Binding a mixed hydrophobic and charged surface on Mini-ribonuclease 3

A binder at this site has to cover leucine, valine, methionine and tyrosine side chains while also accommodating the charged residues and exposed backbone that lie among them. Burying the nonpolar surface is favorable, but any polar group that loses its water along the way needs a new partner. The target is Mini-ribonuclease 3 from Bacillota, and the binder is a 65-residue miniprotein with two helices. All structures here are computed, and each verdict on binding is a prediction drawn from the modeled interface, with nothing measured.

Target sequence: MEVDSKLSNTTALAYIGDAVYELYVREYVMERGGVRVDRINRMAISFVKADAQALAARGLMEDFLTEEELRLLKRARNHTRTSKPRGSTPIDYKLATGLEALVGYLYLSGNKERCDEVIARAIRLIEEGRE

Starting binder sequence: SREEMEVLDKIFALLATKKREMEDGARRFREGGPGAHEALERALEKAAEKAKTFDEWLRRLKALQ

Modelled complex:
């Protein structure tokens, strides 16, 4: 089925996961950022930038993911090609794309509870990394 | 202020609508059959459109500050 081929295309999954992750971040920031727009924007950027997502991906890979989830994240990371990354290191971009592909996979496969858990953990990892 | 709260309420409503639309698109994608890919494409298009609208409402909120 063509649906299954989309679930094995990690580039397509990352594209979808980017949108899903951003939605969760915007909800999170609006709930916690007060009413000041400059602060809301700074908080949102701090969670979506590639180095932050890479930090979250590294933390998730250490302990939080099932073997299937870990394999998917690594596959997306390894298949990501960049000739000229902007605003990040190549490894950070690949890791961020891996996280987004995992999010897209969980969301599209209907595992919403797990998708919520992975994103919440990613956000917490980024917050803890700022100390 | 009351005006800021009204804008915040609209921003939260926009996020809720976007979340519901994405969930509906993903559900239709999982169901398969005719239109599954179109449902996913529509959800992504709405996500991009709502991001622009979200930024517009944030600019309105900033103008009240």
């Amino acid at each position: 089925m063509e649906v299954d081929s989309k679930l094995s295309n990690t580039t397509a999954l990352a594209y979808i996961g980017d949108a899903v992750y951003e939605l969760y971040v915007r909800e999170y920031v609006m709930e916690r950022g007060g009413v000041r727009v400059d602060r809301i924007n700074r908080m949102a950027i701090s969670f979506v930038k590639a180095d932050a997502q890479a930090l979250a991906a590294r933390g998730l890979m250490e302990d939080f993911l099932t073997e299937e989830e870990l394999r998917l994240l690594k596959r997306a990371r390894n298949h990501t090609r960049t000739s000229k990354p902007r605003g990040s290191t190549p490894i950070d971009y690949k890791l961020a794309t891996g996280l987004e592909a995992l999010v897209g996979y969980l969301y599209l496969s209907g595992n919403k509870e797990r998708c919520d858990e992975v994103i919440a953990r990613a956000i917490r990892l980024i917050e803890e990394g700022r100390e | 202020s009351r005006e800021e709260m009204e804008v915040l309420d609209k921003i939260f409503a926009l996020l809720a609508t976007k979340k519901r639309e994405m969930e509906d698109g993903a559900r239709r994608f999982r169901e398969g059959g005719p239109g599954a890919h179109e449902a996913l494409e529509r959800a992504l298009e709405k996500a991009a459109e709502k991001a622009k609208t979200f930024d517009e409402w944030l600019r309105r909120l900033k103008a009240l500050q």

In the starting model, binder helix 1 runs from target V35 and M30, past L23 and E27, to Y107 and L108. Helix 2 returns by way of target Y15 and R26 and ends beside the loop at V35 and the adjacent V37. Each round makes one mutation in the current lead, meaning the best design so far, and is compared with it.

Round 1 makes M22→W, and predicted affinity is far lower. Binder M22, in helix 1, rests against target Y107, whereas the tryptophan variant cannot be placed on the target with confidence. Methionine is slim and flexible, so a rigid double ring may simply not fit the same space. The starting design remains the current lead.

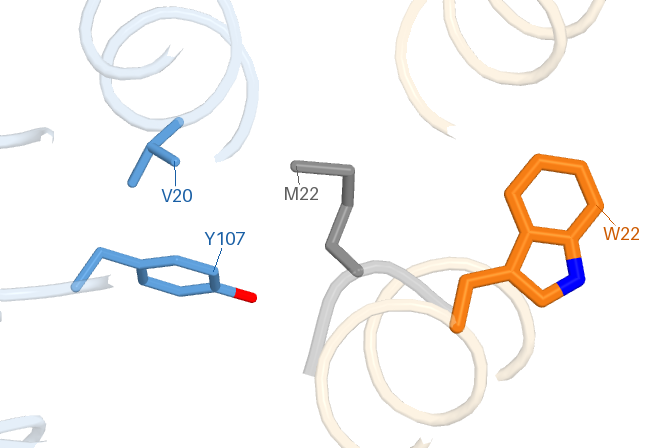
M22→W laid onto the earlier design's pose near target V20 and Y107, with the old side chain in gray, the new one in orange and target residues in blue. Here and below, any dashes link polar atoms that lie close in one sampled model; the description keeps to bonds found in a majority of the models.

Round 2 tries D55→W, for a predicted loss. The aspartate in binder helix 2 forms a salt bridge with target R26. The variant has no reliable bound model, but tryptophan cannot supply that negative charge and adds considerable bulk, either of which could contribute. D55 stays.

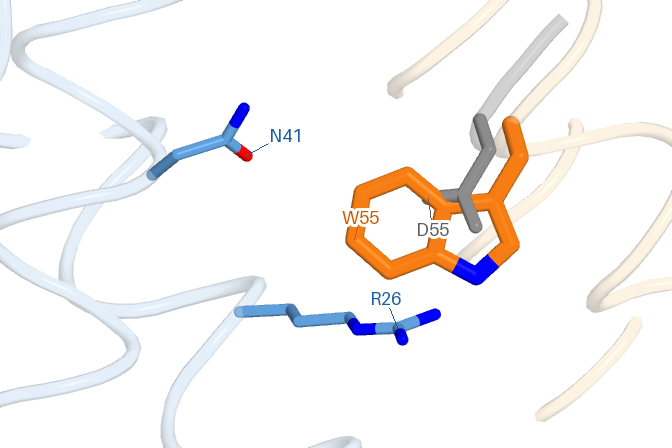
D55→W with target R26 and N41.

In round 3, Q65→Y is expected to reduce affinity sharply. Q65 is the binder's last residue, just beyond helix 2, and it hydrogen bonds to the backbone of target V35 and V37. With tyrosine there, the binding arrangement becomes uncertain. A glutamine amide can donate and accept hydrogen bonds in a compact geometry that a phenol ring probably cannot reproduce, and the glutamine is kept.

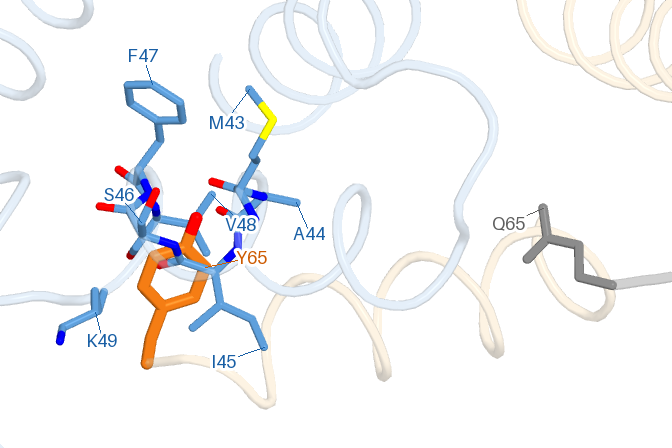
Q65→Y laid onto the earlier design's pose, with target residues M43 through K49.

Round 4, L8→F, leaves predicted affinity about the same. Near the start of binder helix 1, leucine touches target V35, and phenylalanine reaches both V35 and M30. The position seems to accept either hydrophobic side chain, but the added contact brings no clear benefit, so the current lead keeps L8.

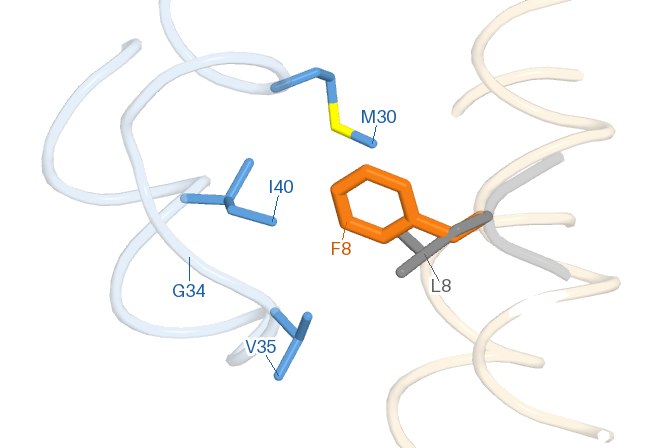
L8→F with target M30, G34, V35 and I40.

Round 5 makes F54→Y, with essentially no change in predicted affinity. The phenylalanine in binder helix 2 lies against target R26 and M30, while the tyrosine in this model retains only R26. Elsewhere, binder E23 picks up packing against target Y107, and binder L40 loses target I16. These small shifts may offset one another, and the mutation is not adopted in this round.

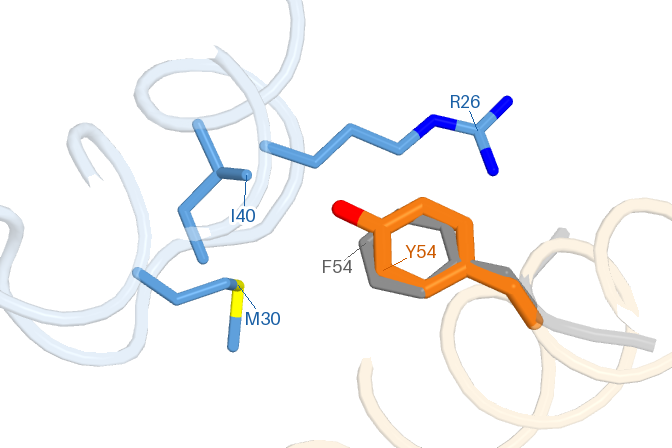
F54→Y with target R26, M30 and I40.

With I11→W in round 6, predicted affinity decreases. Binder I11 is one of several hydrophobic helix 1 residues gathered around target M30, and the variant gives no dependable pose. Since binder F12, L15 and F54 share that same methionine, a plausible explanation is that tryptophan crowds the cluster. I11 is retained.

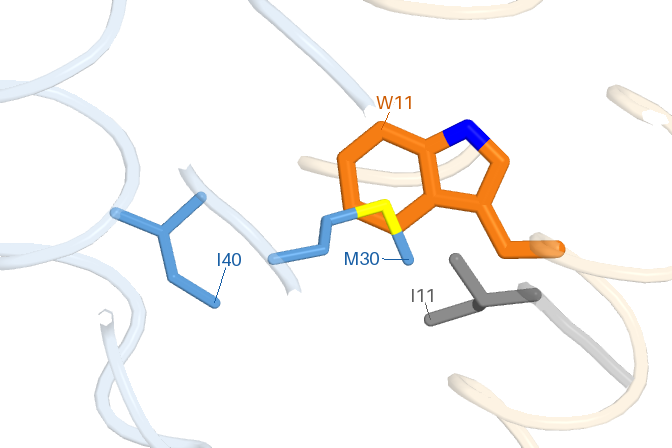
I11→W with target M30 and I40.

Round 7 tests L58→K and gives lower predicted affinity. The leucine, late in binder helix 2, makes a hydrophobic contact with target V37. Where the lysine would sit is unresolved, but a valine side chain offers nothing to compensate a partly buried charge, which is a likely cost. The leucine stays.

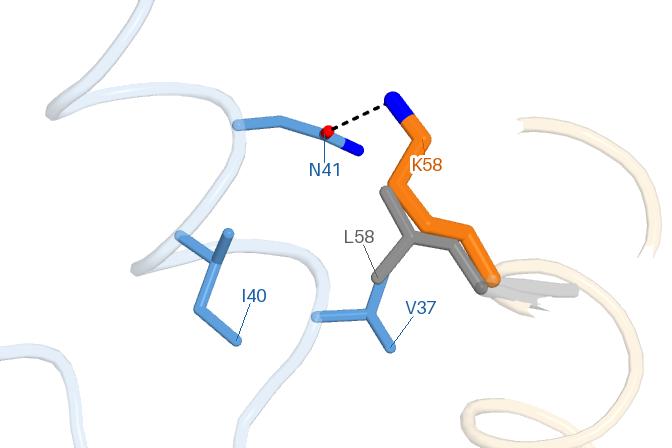
L58→K with target V37, I40 and N41.

Round 8 brings L61→I and a large predicted loss. Binder L61 also sits against target V37, and the isoleucine variant has no trustworthy placement. The two side chains are isomers, so shape is the natural suspect: isoleucine branches next to the backbone, which changes its reach and suits a helix less well. The contacts alone do not explain so large an effect. L61 is kept.

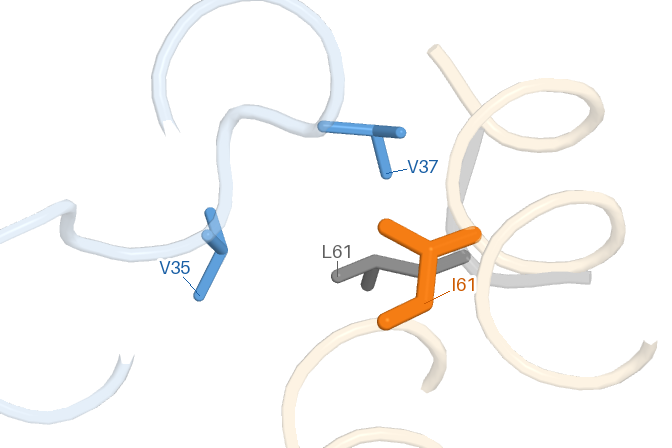
L61→I with target V35 and V37.

Round 9 makes K19→R, and predicted affinity is far higher. The lysine in binder helix 1 already touches target L23 and forms a salt bridge with E27, with the like charge of target K112 close by. Arginine preserves all of this and also packs against target Y24 and E27, although binder L40 loses its contact with target I16. The broad, flat guanidinium group probably covers more of this mixed surface while maintaining the charge pair. This variant becomes the current lead.

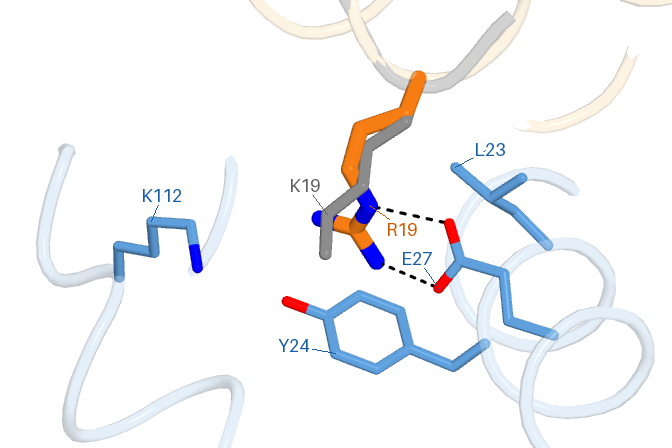
K19→R with target L23, Y24, E27 and K112.

Round 10 repeats F54→Y, now alongside R19, for a predicted gain. This time the binder's ring contacts both target R26 and M30 before and after the mutation, whereas the tyrosine in round 5 lost M30. That difference may matter, though no new contact explains the advantage over phenylalanine. The same mutation can evidently rank differently in different backgrounds. Y54 is carried forward with R19.

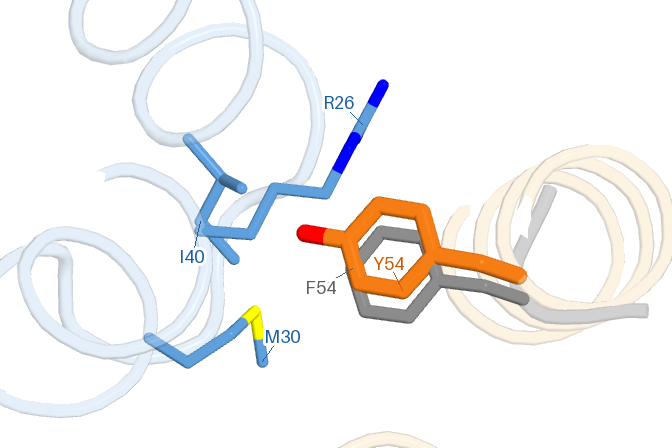
F54→Y in the R19 background, with target R26, M30 and I40.

After F29→W in round 11, predicted affinity is roughly level. Binder F29, near the end of helix 1, lies against target V3, K6 and L108. Tryptophan keeps these and adds L7, while binder R30 gains a hydrogen bond to the backbone of target L108. There appears to be room for a larger ring here but little reward for it, so F29 stays.

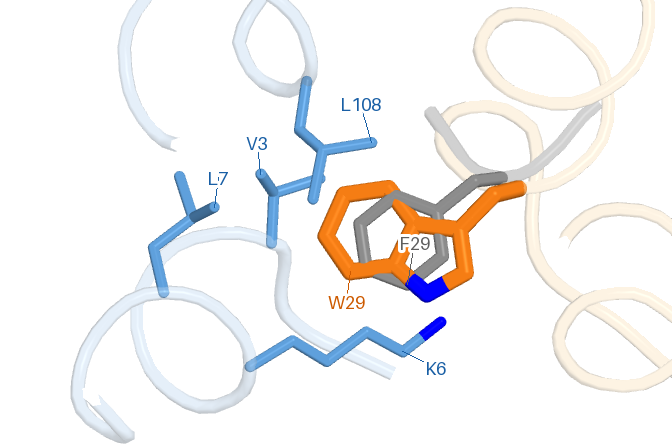
F29→W with target V3, K6, L7 and L108.

Round 12 tries Q65→D, and predicted affinity decreases steeply. The binder's hydrogen bonds to the backbone of target V35 and V37 disappear, and aspartate finds no lasting contact in their place. A new contact between binder L61 and target V35 does not make up for this. Aspartate is shorter, and its charged side chain cannot donate a hydrogen bond. Together with the tyrosine result, this suggests that both the reach and the amide of glutamine matter, and Q65 is retained.

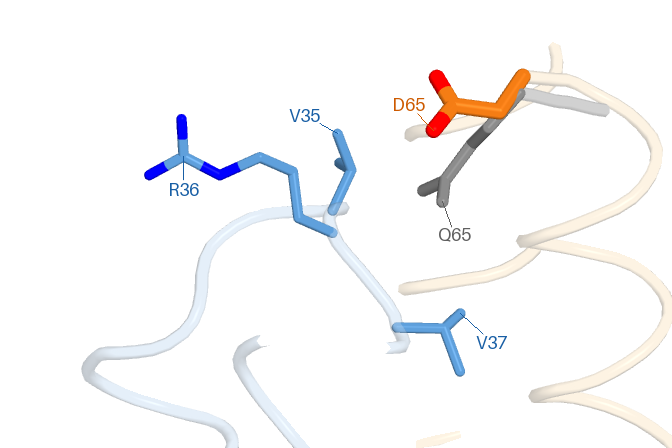
Q65→D with target V35, R36 and V37.

M22→N, in round 13, gives a large predicted loss. In the current lead, binder M22 nestles against target A19, V20 and L23. Asparagine leaves that hydrophobic patch and instead touches target Y107, with a backbone hydrogen bond to it. Binder R19, F29 and Y54 also lose their respective contacts with target Y24, V3 and M30. Since a bulky aromatic and a short polar residue both fare badly, the position seems to need a flexible nonpolar chain of moderate size. Methionine stays.

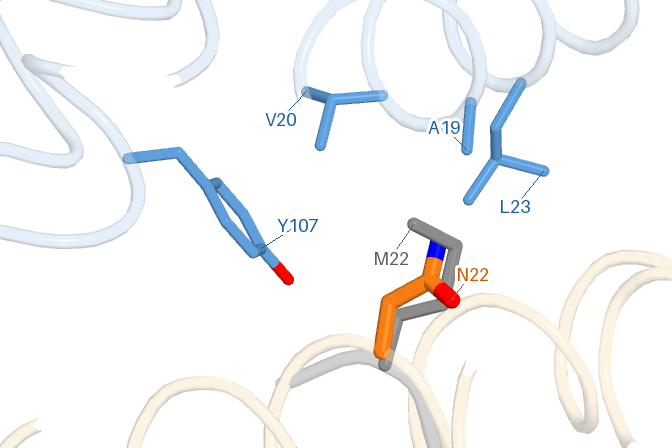
M22→N with target A19, V20, L23 and Y107.

Round 14 makes R30→L, which is expected to reduce affinity greatly. At the end of binder helix 1, arginine lies along target L108, S109 and G110 and hydrogen bonds to the backbone of Y107. Leucine keeps only L108 and S109, and binder R19 loses target Y24. Several contacts appear elsewhere, including a salt bridge from binder E23 to target K112, without rescuing the result. The end of a target helix exposes backbone carbonyls, which likely favors a long hydrogen bond donor here. R30 is kept.

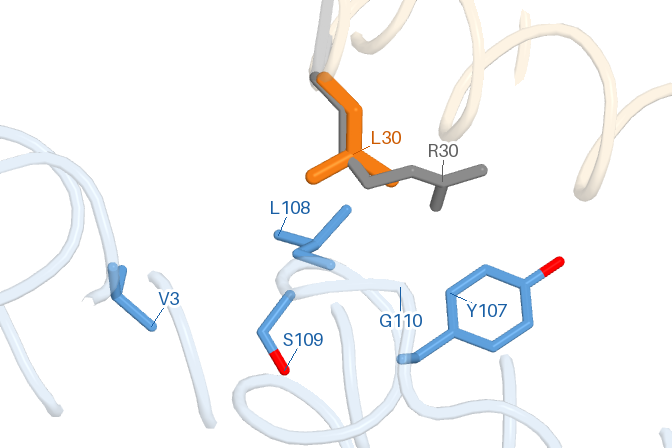
R30→L with target V3, Y107, L108, S109 and G110.

In round 15, D55→S lowers predicted affinity. Binder D55 only grazes target R26 in the current lead's model, and serine makes no persistent contact with the target. Opposite charges attract even without tight packing, so losing the negative charge near R26 would account for both this result and the tryptophan result. The aspartate remains.

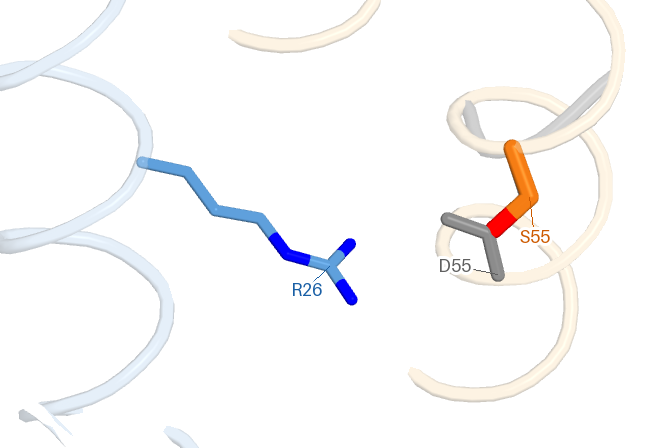
D55→S with target R26.

Round 16 tests E23→L, and predicted affinity is much lower. Binder E23, in helix 1, has a backbone hydrogen bond with target Y107, while the leucine variant yields no convincing complex. A backbone contact does not by itself explain such sensitivity to the side chain. Possibly a branched nonpolar group sits poorly near the hydroxyl of target Y107 and the charge of K112. The mutation is dropped.

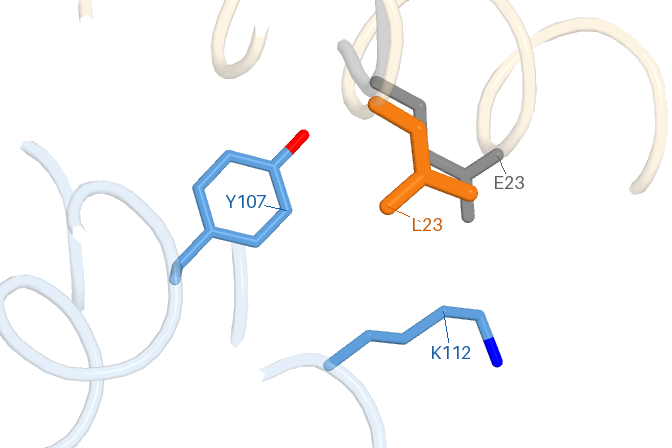
E23→L with target Y107 and K112.

Round 17 tests A47→N, and predicted affinity increases. The alanine in binder helix 2 has no regular contact with the target, and asparagine only brushes target A19. More changes elsewhere: binder R19 gains a hydrogen bond to target Y24, binder H37 meets target K6, and binder M22 trades target A19 and V20 for Y107, while binder L15 loses target E27. The benefit may therefore come indirectly, from a small change in how the helices settle on the surface. N47 joins R19 and Y54 in the current lead.

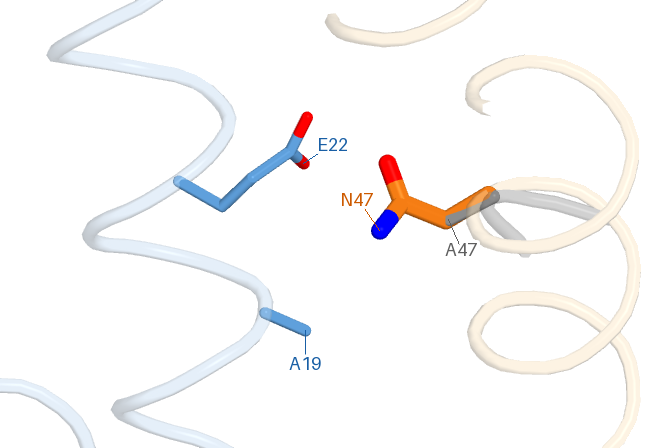
A47→N with target A19 and E22.

With L58→P in round 18, the predicted loss is large. Binder L58 rests on target V37, and the proline variant cannot be docked with any certainty. Proline removes most of the hydrophobic reach and lacks the backbone NH that a helix needs, so it probably also disturbs the segment carrying binder L61, K62 and Q65. That would fit a heavier penalty than lysine incurs. L58 stays.

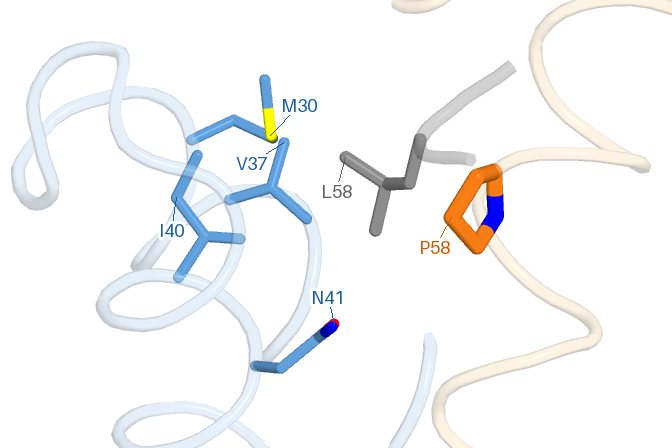
L58→P laid onto the earlier design's pose, with target M30, V37, I40 and N41.

Round 19 makes E23→S, and predicted affinity is about unchanged. Serine preserves the backbone hydrogen bond with target Y107 and adds another hydrogen bond to that residue. Binder L15 regains target E27, while binder M22 loses target L23. Set beside the leucine result, this suggests that position 23 can do without a negative charge provided it stays polar. The current lead keeps E23.

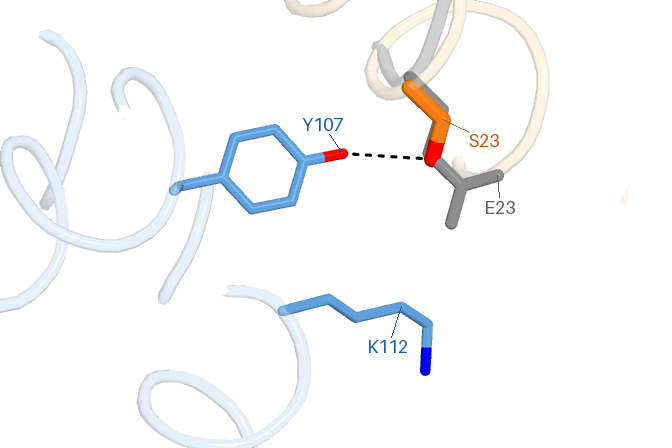
E23→S with target Y107 and K112.

The best design overall is the one from round 17, carrying K19→R/A47→N/F54→Y. Its predicted affinity is far higher than that of the starting design, and its interface is modeled with confidence.

Final binder sequence: SREEMEVLDKIFALLATKRREMEDGARRFREGGPGAHEALERALEKNAEKAKTYDEWLRRLKALQ

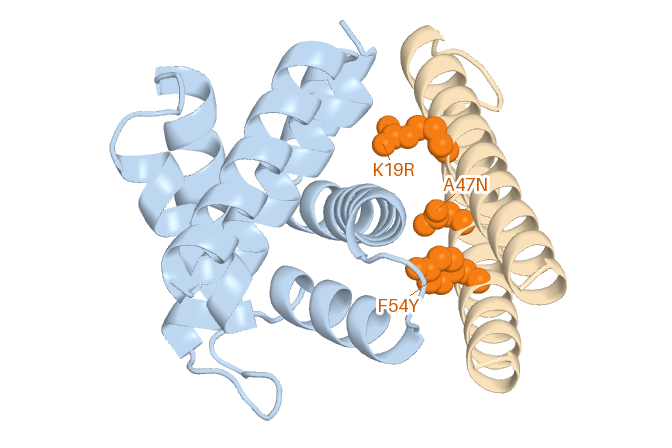
The whole final complex, with the target in pale blue, the binder in pale orange and the side chains of K19→R/A47→N/F54→Y as orange spheres.

For this target, the predictions favor closely fitted hydrophobic side chains along both binder helices. That means methionine at 22 by target L23 and Y107, isoleucine at 11 and an aromatic ring at 54 around target M30, and leucines at 58 and 61 against target V37. Tyrosine is preferred at 54 once R19 is present. Binder positions 8 and 29 tolerate larger aromatic side chains with no clear predicted gain.

Among the polar positions, the predictions favor arginine at binder 19 to span target L23, Y24 and E27, and aspartate at 55 near target R26. At the two ends of the interface, binder R30 and Q65 supply hydrogen bonds to the target backbone. Position 23 does about equally well with glutamate or serine, and asparagine is favored over alanine at 47, apparently indirectly. The predictions argue against tryptophan at 11, 22 or 55, asparagine at 22, leucine at 23 or 30, loss of the charge at 55, lysine or proline at 58, isoleucine at 61, and tyrosine or aspartate in place of the terminal glutamine.